Fitting a nanobody to a GIY-YIG nuclease from Thermomonas

The chemical problem at this site is a mixed surface. Hydrophobic side chains on strands and helices lie among charged ones and exposed backbone groups, so a binder has to cover the greasy parts without burying polar atoms that have no partner. The target is a GIY-YIG nuclease family protein from Thermomonas, possibly just one domain of it. All structures and outcomes here are computed, not measured.

Target sequence: MTDGWHLYLLRCRDGSLYAGIATDVERRFRQHAAGTGAKYTRSHPPECVLGSRAYPDRGSALRAECALKRQPKARKLGWLLDGADAAQAGASQPS

Starting nanobody: QVQLVETGGGLVQAGGSLRLSCATSGFTLSRYVPGWYRQAPGKERELVASINVQGMTTYADSVKGRFTISRDNAKNTISLEMNSLKPDDTAVYYCNIESVYTITESNWGQGTQVTVSS

Predicted complex (target, then binder):
């Protein structure tokens, strides 16, 4: 019944990216496309949803959104989709 | 080397159907976001359809209900079924992919002409 929270990444028509969280990514995309979503997407029309990732609750989705926004543009989609896989892909973590 | 080859274009009467195909090689299709774009003379290129790695599709409003994008990872192909074609669908259609690893890189095919006569 209760939908989970998702972090999603849009590509806008001008090539820019927009990140947000929602419980229903398709409905949120339609809001952005209709100009009722966010200030940024009103001046940067959205083109498509590049990907999304589910999180256990709103707080974890918000923390992930902050982390995604710190990623370089070119790596945002890979970070979003490969979070579980990328964590095991030979990454070193200094203590 | 990434390669994209579009096929399936041609001349068709209004109301007719075409199926475009994009053969891909030199990469693993499941890690890319493919799309079909079109460009008519004197117009900007526009997204017609895309399908992301999670299967979510996006269509231009002008083609919703008439066009269907699909991909077949076993054959490394991306397809666009076009039904109920209109003269306004006349354009060069391009296959495009975006790498999940480096989103700023786009790879384009050479394009295939679709002409819809009234």
């Amino acid at each position: 019944m209760t939908d989970g929270w998702h972090l999603y990444l849009l590509r806008c028509r001008d090539g820019s990216l927009y990140a947000g969280i929602a419980t229903d990514v398709e409905r949120r995309f339609r809001q952005h496309a209709a100009g009722t979503g966010a200030k940024y997407t009103r001046s940067h029309p959205p083109e498509c949803v590049l990907g999304s990732r589910a999180y256990p609750d709103r707080g974890s989705a918000l923390r992930a959104e902050c982390a995604l926004k710190r990623q370089p543009k070119a790596r945002k989609l890979g970070w979003l989709l490969d979070g579980a896989d990328a964590a095991q892909a030979g990454a070193s973590q200094p203590s | 080397q990434v390669q994209l080859v579009e096929t399936g274009g041609g001349l068709v009467q209004a109301g007719g159907s075409l199926r475009l195909s994009c053969a891909t090689s030199g990469f693993t299709l499941s890690r890319y976001v493919p799309g079909w774009y079109r460009q008519a003379p004197g117009k900007e290129r526009e997204l017609v359809a895309s399908i992301n790695v999670q299967g979510m599709t996006t269509y231009a409003d002008s083609v919703k209900g008439r066009f269907t994008i699909s991909r077949d990872n076993a054959k490394n192909t991306i397809s666009l079924e076009m039904n109920s074609l209109k003269p306004d669908d006349t354009a060069v259609y391009y296959c495009n992919i975006e790498s999940v690893y480096t989103i700023t890189e786009s790879n384009w095919g050479q394009g295939t002409q679709v002409t819809v006569s009234s």

Numbering runs sequentially along each chain, with no antibody scheme. At the start, the binder's CDR2 lies along the target strand around C48 to S52, CDR3 meets the helix bearing A74 to L81, and charged binder residues pair with target R11, R13 and D82. Every replacement is in the binder, and each trial is compared with the template, meaning the best design so far.

Trial 1 is Q54->P + T104->P. In CDR2, Q54 hydrogen-bonds to the backbone of target S52 and rests against L81, while T104 in CDR3 grazes target A74. Predicted binding goes down sharply. No reliable complex emerges. Proline restricts the backbone and cannot donate a hydrogen bond, which could upset either loop.

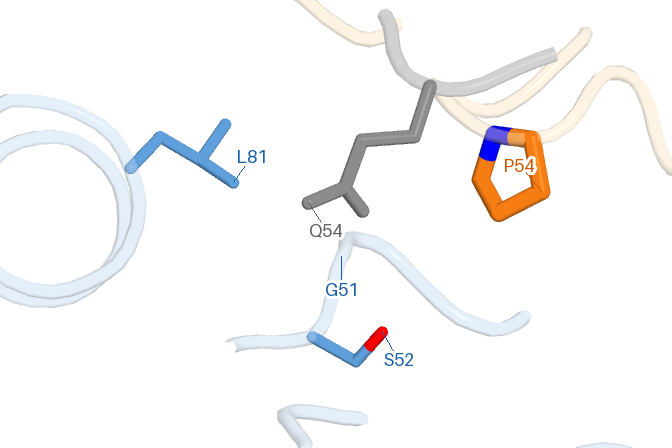
Q54->P beside target G51, S52 and L81, with the old side chain gray, the new one orange and target residues blue. The close-ups each come from a single predicted structure, whose polar contacts are dashed; the text goes by what most predictions agree on, which may be fewer bonds.

Trial 2 is Q54->L + V100->Y. Besides Q54, this changes CDR3's V100, which sits against target L77 and L81 and makes a backbone-to-backbone hydrogen bond with G78. The pair is expected to lower affinity greatly. The binder's placement becomes uncertain. Leucine lacks glutamine's polar tip, and tyrosine may be too large for the valine's spot.

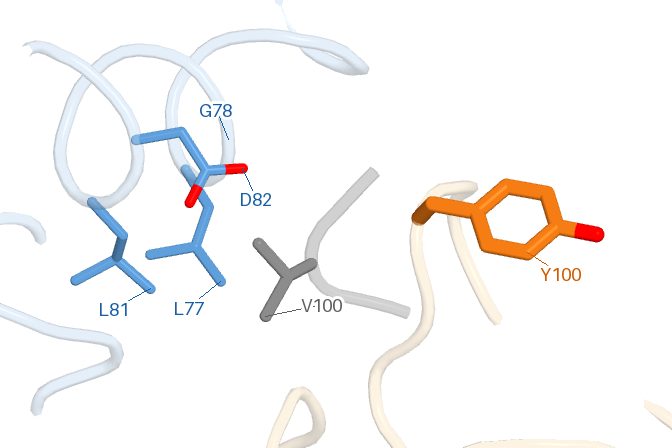
V100->Y with target L77, G78, L81 and D82.

Trial 3 is I103->G + T104->L. I103 in CDR3 touches target L17, A74 and L77, with a backbone hydrogen bond to A74, and T104 is peripheral. For this pair, predicted binding is about steady, and the template stays. Neither new residue keeps a lasting contact, and framework E44 loses its salt bridge to target R13. The contacts do not explain why these losses cost so little.

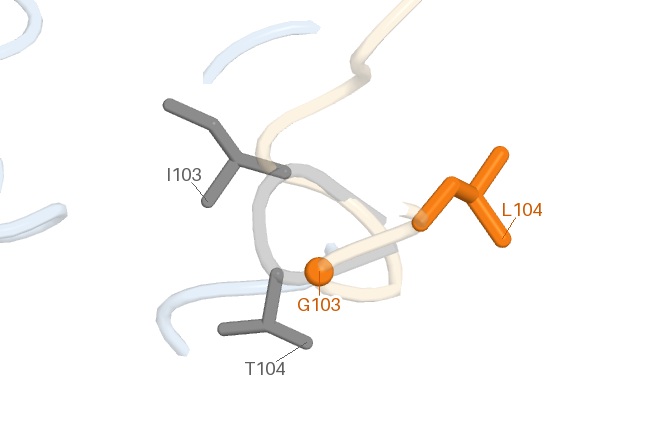
I103->G + T104->L, with no target residue close enough to draw.

Trial 4 is N52->M + M56->N, both in CDR2. N52 hydrogen-bonds to the backbone of target V49 and touches L50, and M56 lies against target E26 and V49. This binder is modelled to bind far more weakly than the template. Its position cannot be settled. The swap plausibly misplaces both chemistries, removing an amide from a backbone partner and putting one on a partly hydrophobic patch.

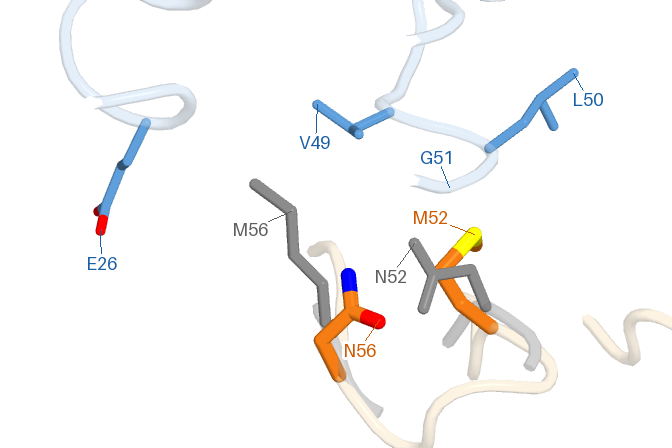
N52->M + M56->N with target E26, V49, L50 and G51.

Trial 5 is V53->Y + Y101->V. V53 in CDR2 leans on target L81, and Y101 in CDR3 brushes target A74, R75 and D82. Predicted binding goes down. There is no dependable structure to inspect, though a ring at 53 might crowd the space next to target L81.

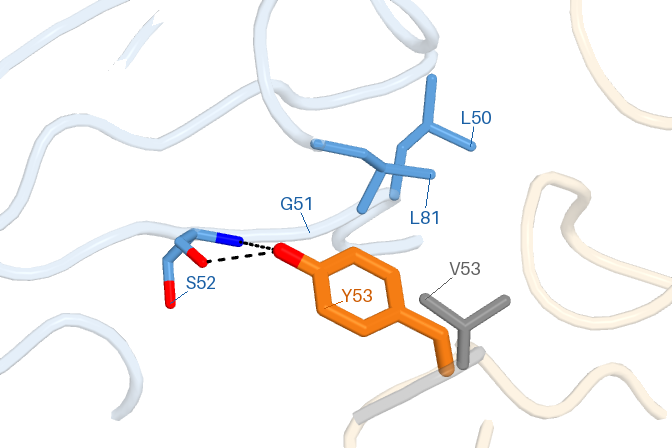
V53->Y with target L50, G51, S52 and L81.

Trial 6 is T58->S + E98->L. T58 in CDR2 touches target F29 and C48, and E98 at the base of CDR3 forms a salt bridge with target R11. The pair is expected to leave affinity about intact, so it is not kept. The binder shifts, leaving S58 with only faint contacts, while L98 meets target R11 and C48 and hydrogen-bonds to R11 through backbone. Binder V33 and Y101 gain target L50 and G15 respectively, but V100 loses L77 and G78, and E44 its salt bridge. Gains and losses seem to cancel.

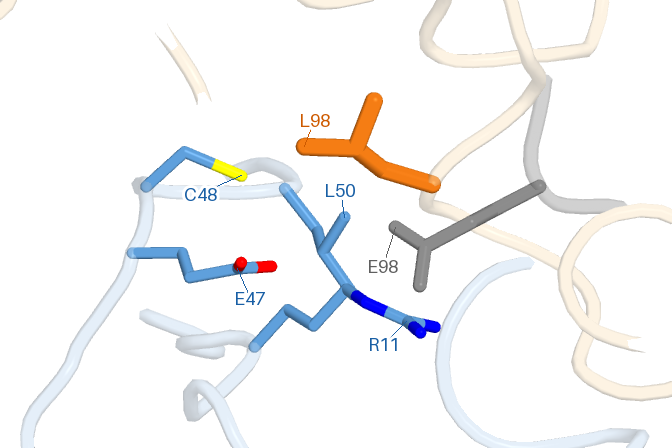
E98->L with target R11, E47, C48 and L50.

Trial 7 is V33->M + V53->D. V33 in CDR1 just reaches target L50 and L77, and V53 touches target L81. For this pair, predicted binding is much lower. No convincing arrangement is found. A carboxylate beside leucine would be costly to bury, and methionine may need more room than is available.

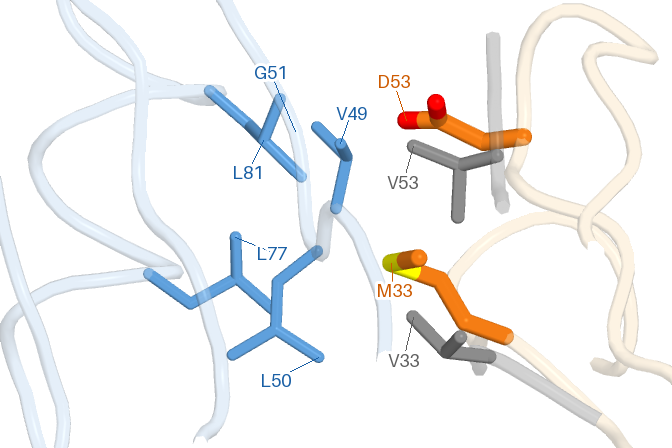
V33->M + V53->D with target V49, L50, G51, L77 and L81.

Trial 8 is R31->H + T102->S. R31 in CDR1 forms a salt bridge with target D82, and T102 in CDR3 skims target A74. This binder is predicted to bind more strongly and becomes the template. H31 has no persistent contact, S102 still skims A74, and binder T104 gains target K73. In this template, binder Y101 also hydrogen-bonds to target D82. CDR3 may be settling better, but neither replacement can be credited alone.

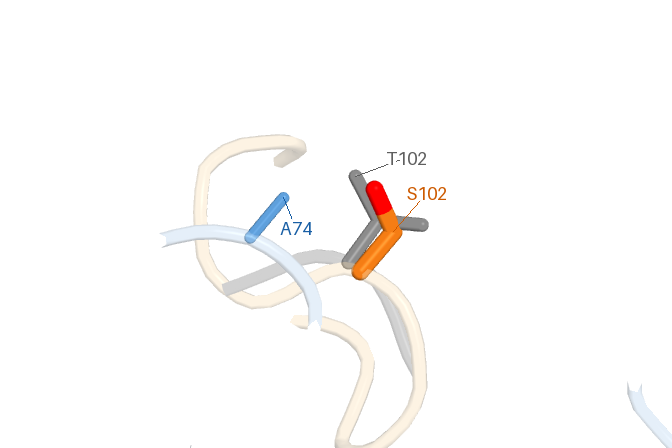
T102->S beside target A74.

Trial 9 is I103->G + S106->D. I103 now touches target L50, A74 and L77 and retains its backbone bond to A74, while S106 in CDR3 has no regular partner. Computed binding goes down. Neither new residue engages the target. Binder V33 and E98 pick up target L50, but V100 loses its bond to G78, and Y101 lets go of G78 and D82. Isoleucine may help seat the loop, although trial 3 shows that losing it is not always costly.

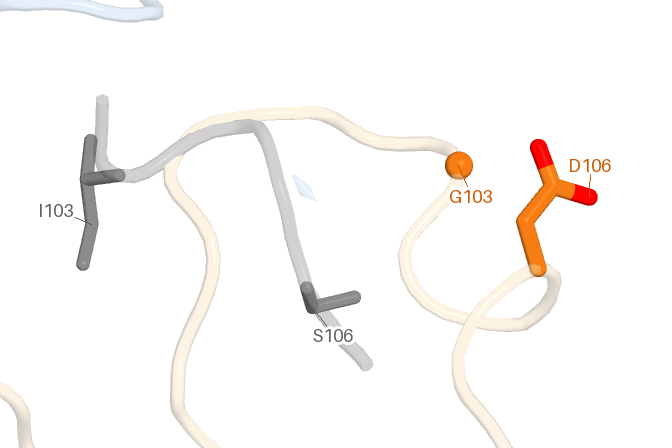
I103->G + S106->D, with no target residue close enough to draw.

Trial 10 is Y101->S + I103->A. Y101 lies against target G78, D82 and Q93 and hydrogen-bonds to D82, and I103 holds the contacts just described. The pair is expected to lower affinity. The binder moves, with S101 only grazing target A74 and A103 disengaged. Binder V33 and Y37 gain target L50 and R11, but V100 loses its G78 bond and T104 leaves K73 and A74. Shrinking both side chains probably loosens CDR3 from the helix.

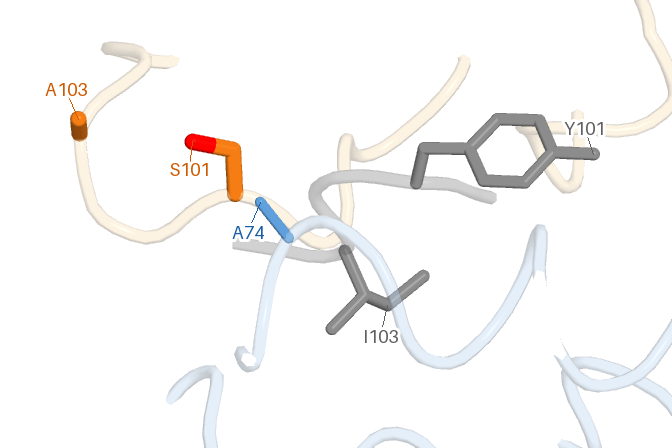
Y101->S + I103->A beside target A74.

Trial 11 is T58->S + E98->V. T58 rests on target F29 and C48, and E98 pairs with target R11. For this pair, predicted binding is higher, and both replacements enter the template. S58 touches target C48 and hydrogen-bonds to the backbone of V49. V98 hardly reaches target R11, which gains a hydrogen bond from framework Y37, and binder I103 trades target L50 for L17 and K73. The new hydrogen bonds may outweigh the salt bridge. Serine made no such bond in trial 6, so its value seems to depend on context.

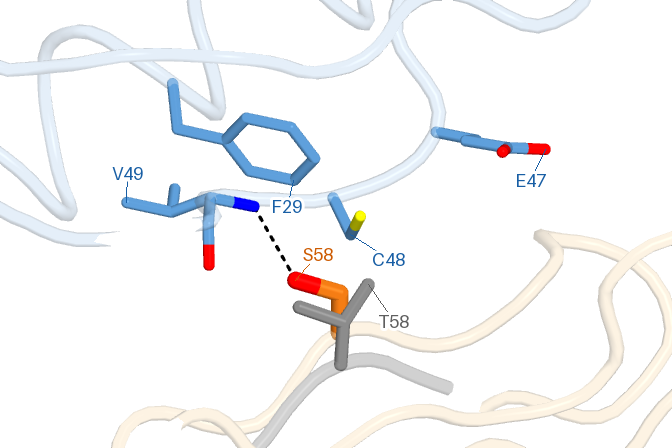
T58->S with target F29, E47, C48 and V49.

Trial 12 is M56->F + Y101->R. M56 touches target E26 and V49, and Y101 touches target G78 and hydrogen-bonds to D82. This binder is modelled to bind more strongly and takes over as the template. F56 keeps both contacts and adds target V25, whereas R101 only brushes A74 and R75, and binder T104 loses K73. A rigid ring covering two valines is an attractive explanation, but the arginine could also contribute.

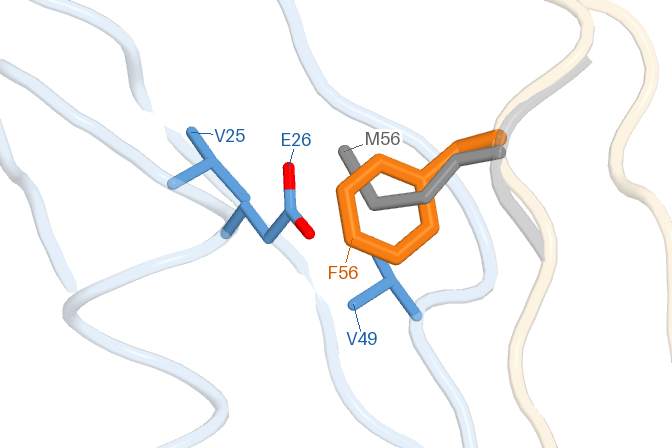
M56->F with target V25, E26 and V49.

Trial 13 is S50->N + R101->Y. S50 in CDR2 lightly touches target C48, and R101 is marginal at target A74 and R75. Predicted binding goes down. Y101 recovers target G78 and the D82 hydrogen bond, and N50 presses against target C48, but framework L47 loses its own contact with that cysteine. The larger residue at 50 may displace a better hydrophobic partner.

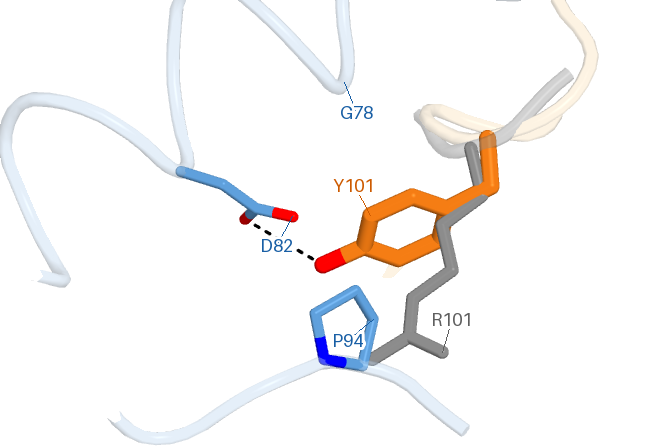
R101->Y with target G78, D82 and P94.

Trial 14 is Q54->P + V100->S. Q54 still bonds to the backbone of target S52, and V100 still meets target L77, L81 and G78. The pair is expected to lower affinity severely. The binder has no trustworthy placement. Proline would remove the hydrogen bond and serine would cover the leucines poorly, so either could be responsible.

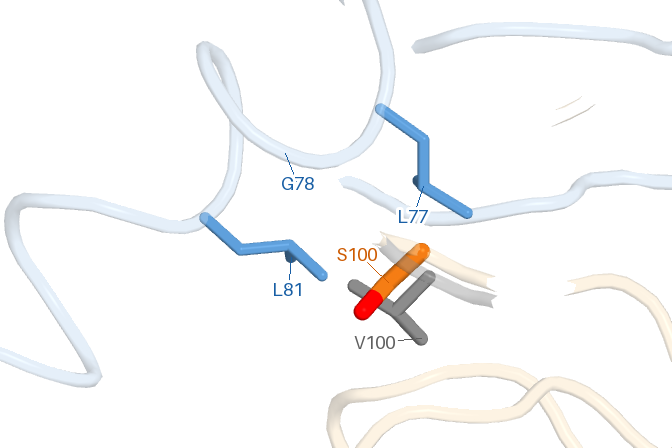
V100->S with target L77, G78 and L81.

Trial 15 is S50->T + S102->A. These serines make only glancing contact with target C48 and A74 respectively. For this pair, predicted binding is lower. A102 behaves much like serine, while T50 moves against target C48 and binder L47 again loses it. The repeat of trial 13 suggests that even an extra methyl at 50 is unwelcome, though neither trial isolates it.

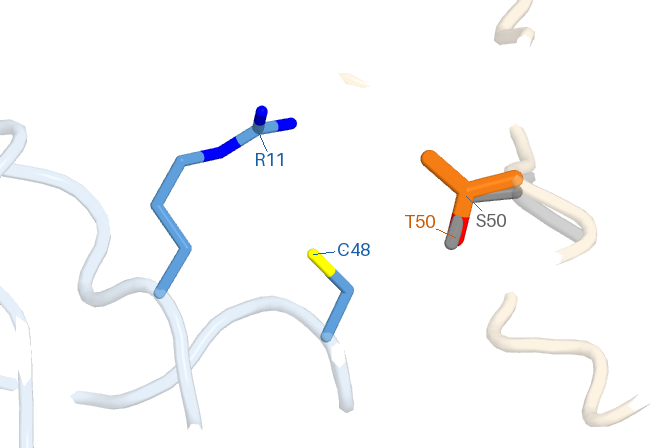
S50->T with target R11 and C48.

Trial 16 is S58->Y + S102->G. S58 touches target C48 and bonds to the V49 backbone, and S102 skims target A74. This binder is computed to bind far more weakly than the template. The complex is left poorly defined. Tyrosine probably cannot fit where serine approaches the strand, and glycine may also slacken CDR3.

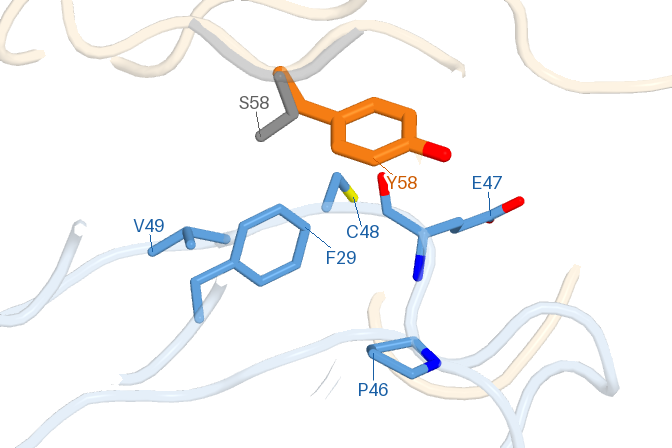
S58->Y with target F29, P46, E47, C48 and V49.

Trial 17 is N52->Y + S102->L. N52 now hydrogen-bonds to the backbone of both target V49 and L50, and S102 remains at the edge of target A74. Predicted binding drops steeply. No credible complex results. As with methionine in trial 4, a larger residue at 52 likely forfeits the amide's fit to the strand, although leucine at 102 may share the blame.

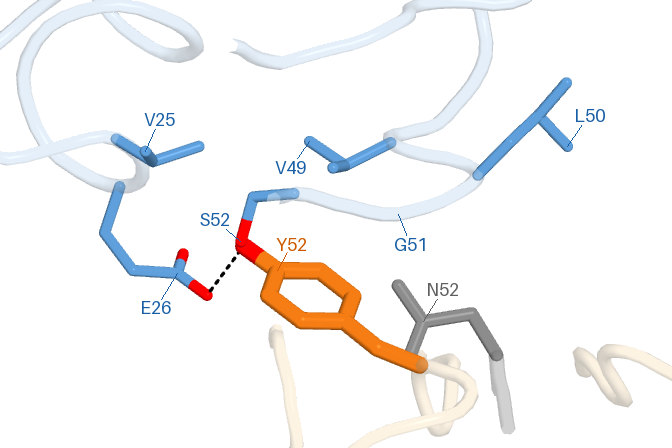
N52->Y with target V25, E26, V49, L50, G51 and S52.

The best design overall comes from trial 12 and carries R31->H + M56->F + T58->S + E98->V + Y101->R + T102->S. It is predicted to bind far better than the starting nanobody, with moderate confidence in the modelled interface.

Final nanobody: QVQLVETGGGLVQAGGSLRLSCATSGFTLSHYVPGWYRQAPGKERELVASINVQGFTSYADSVKGRFTISRDNAKNTISLEMNSLKPDDTAVYYCNIVSVRSITESNWGQGTQVTVSS

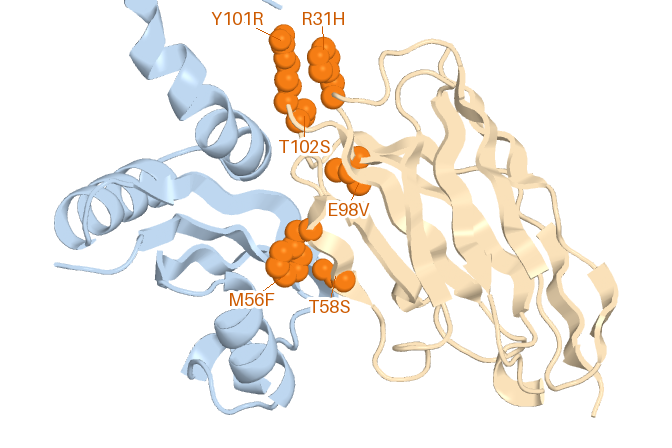
The final complex, with the target pale blue, the binder pale orange and side chains that differ from the start as orange spheres.

Along the target strand, the predictions favor polar side chains that reach its backbone: binder N52 for target V49 and L50, Q54 for S52, and a small S58 for V49. Hydrophobic cover flanks these bonds, with binder F56 over target V25, E26 and V49, and framework L47 against target E47 and C48, apparently helped by a small serine at binder position 50. Framework Y37 supplies a hydrogen bond to target R11.

On the helix, they favor branched aliphatic residues, with binder V100 against target L77 and L81 and, less consistently, I103 among target L17, K73, A74 and L77. Both also make backbone hydrogen bonds, and binder T104 adds contact with A74. The starting salt bridges appear dispensable.

The predictions argue against bulk at binder positions 50, 52 and 58, proline or leucine at 54, a ring or an acid at 53, and either tyrosine or serine at 100. Since every trial changes two residues, each of these preferences is an inference from paired replacements.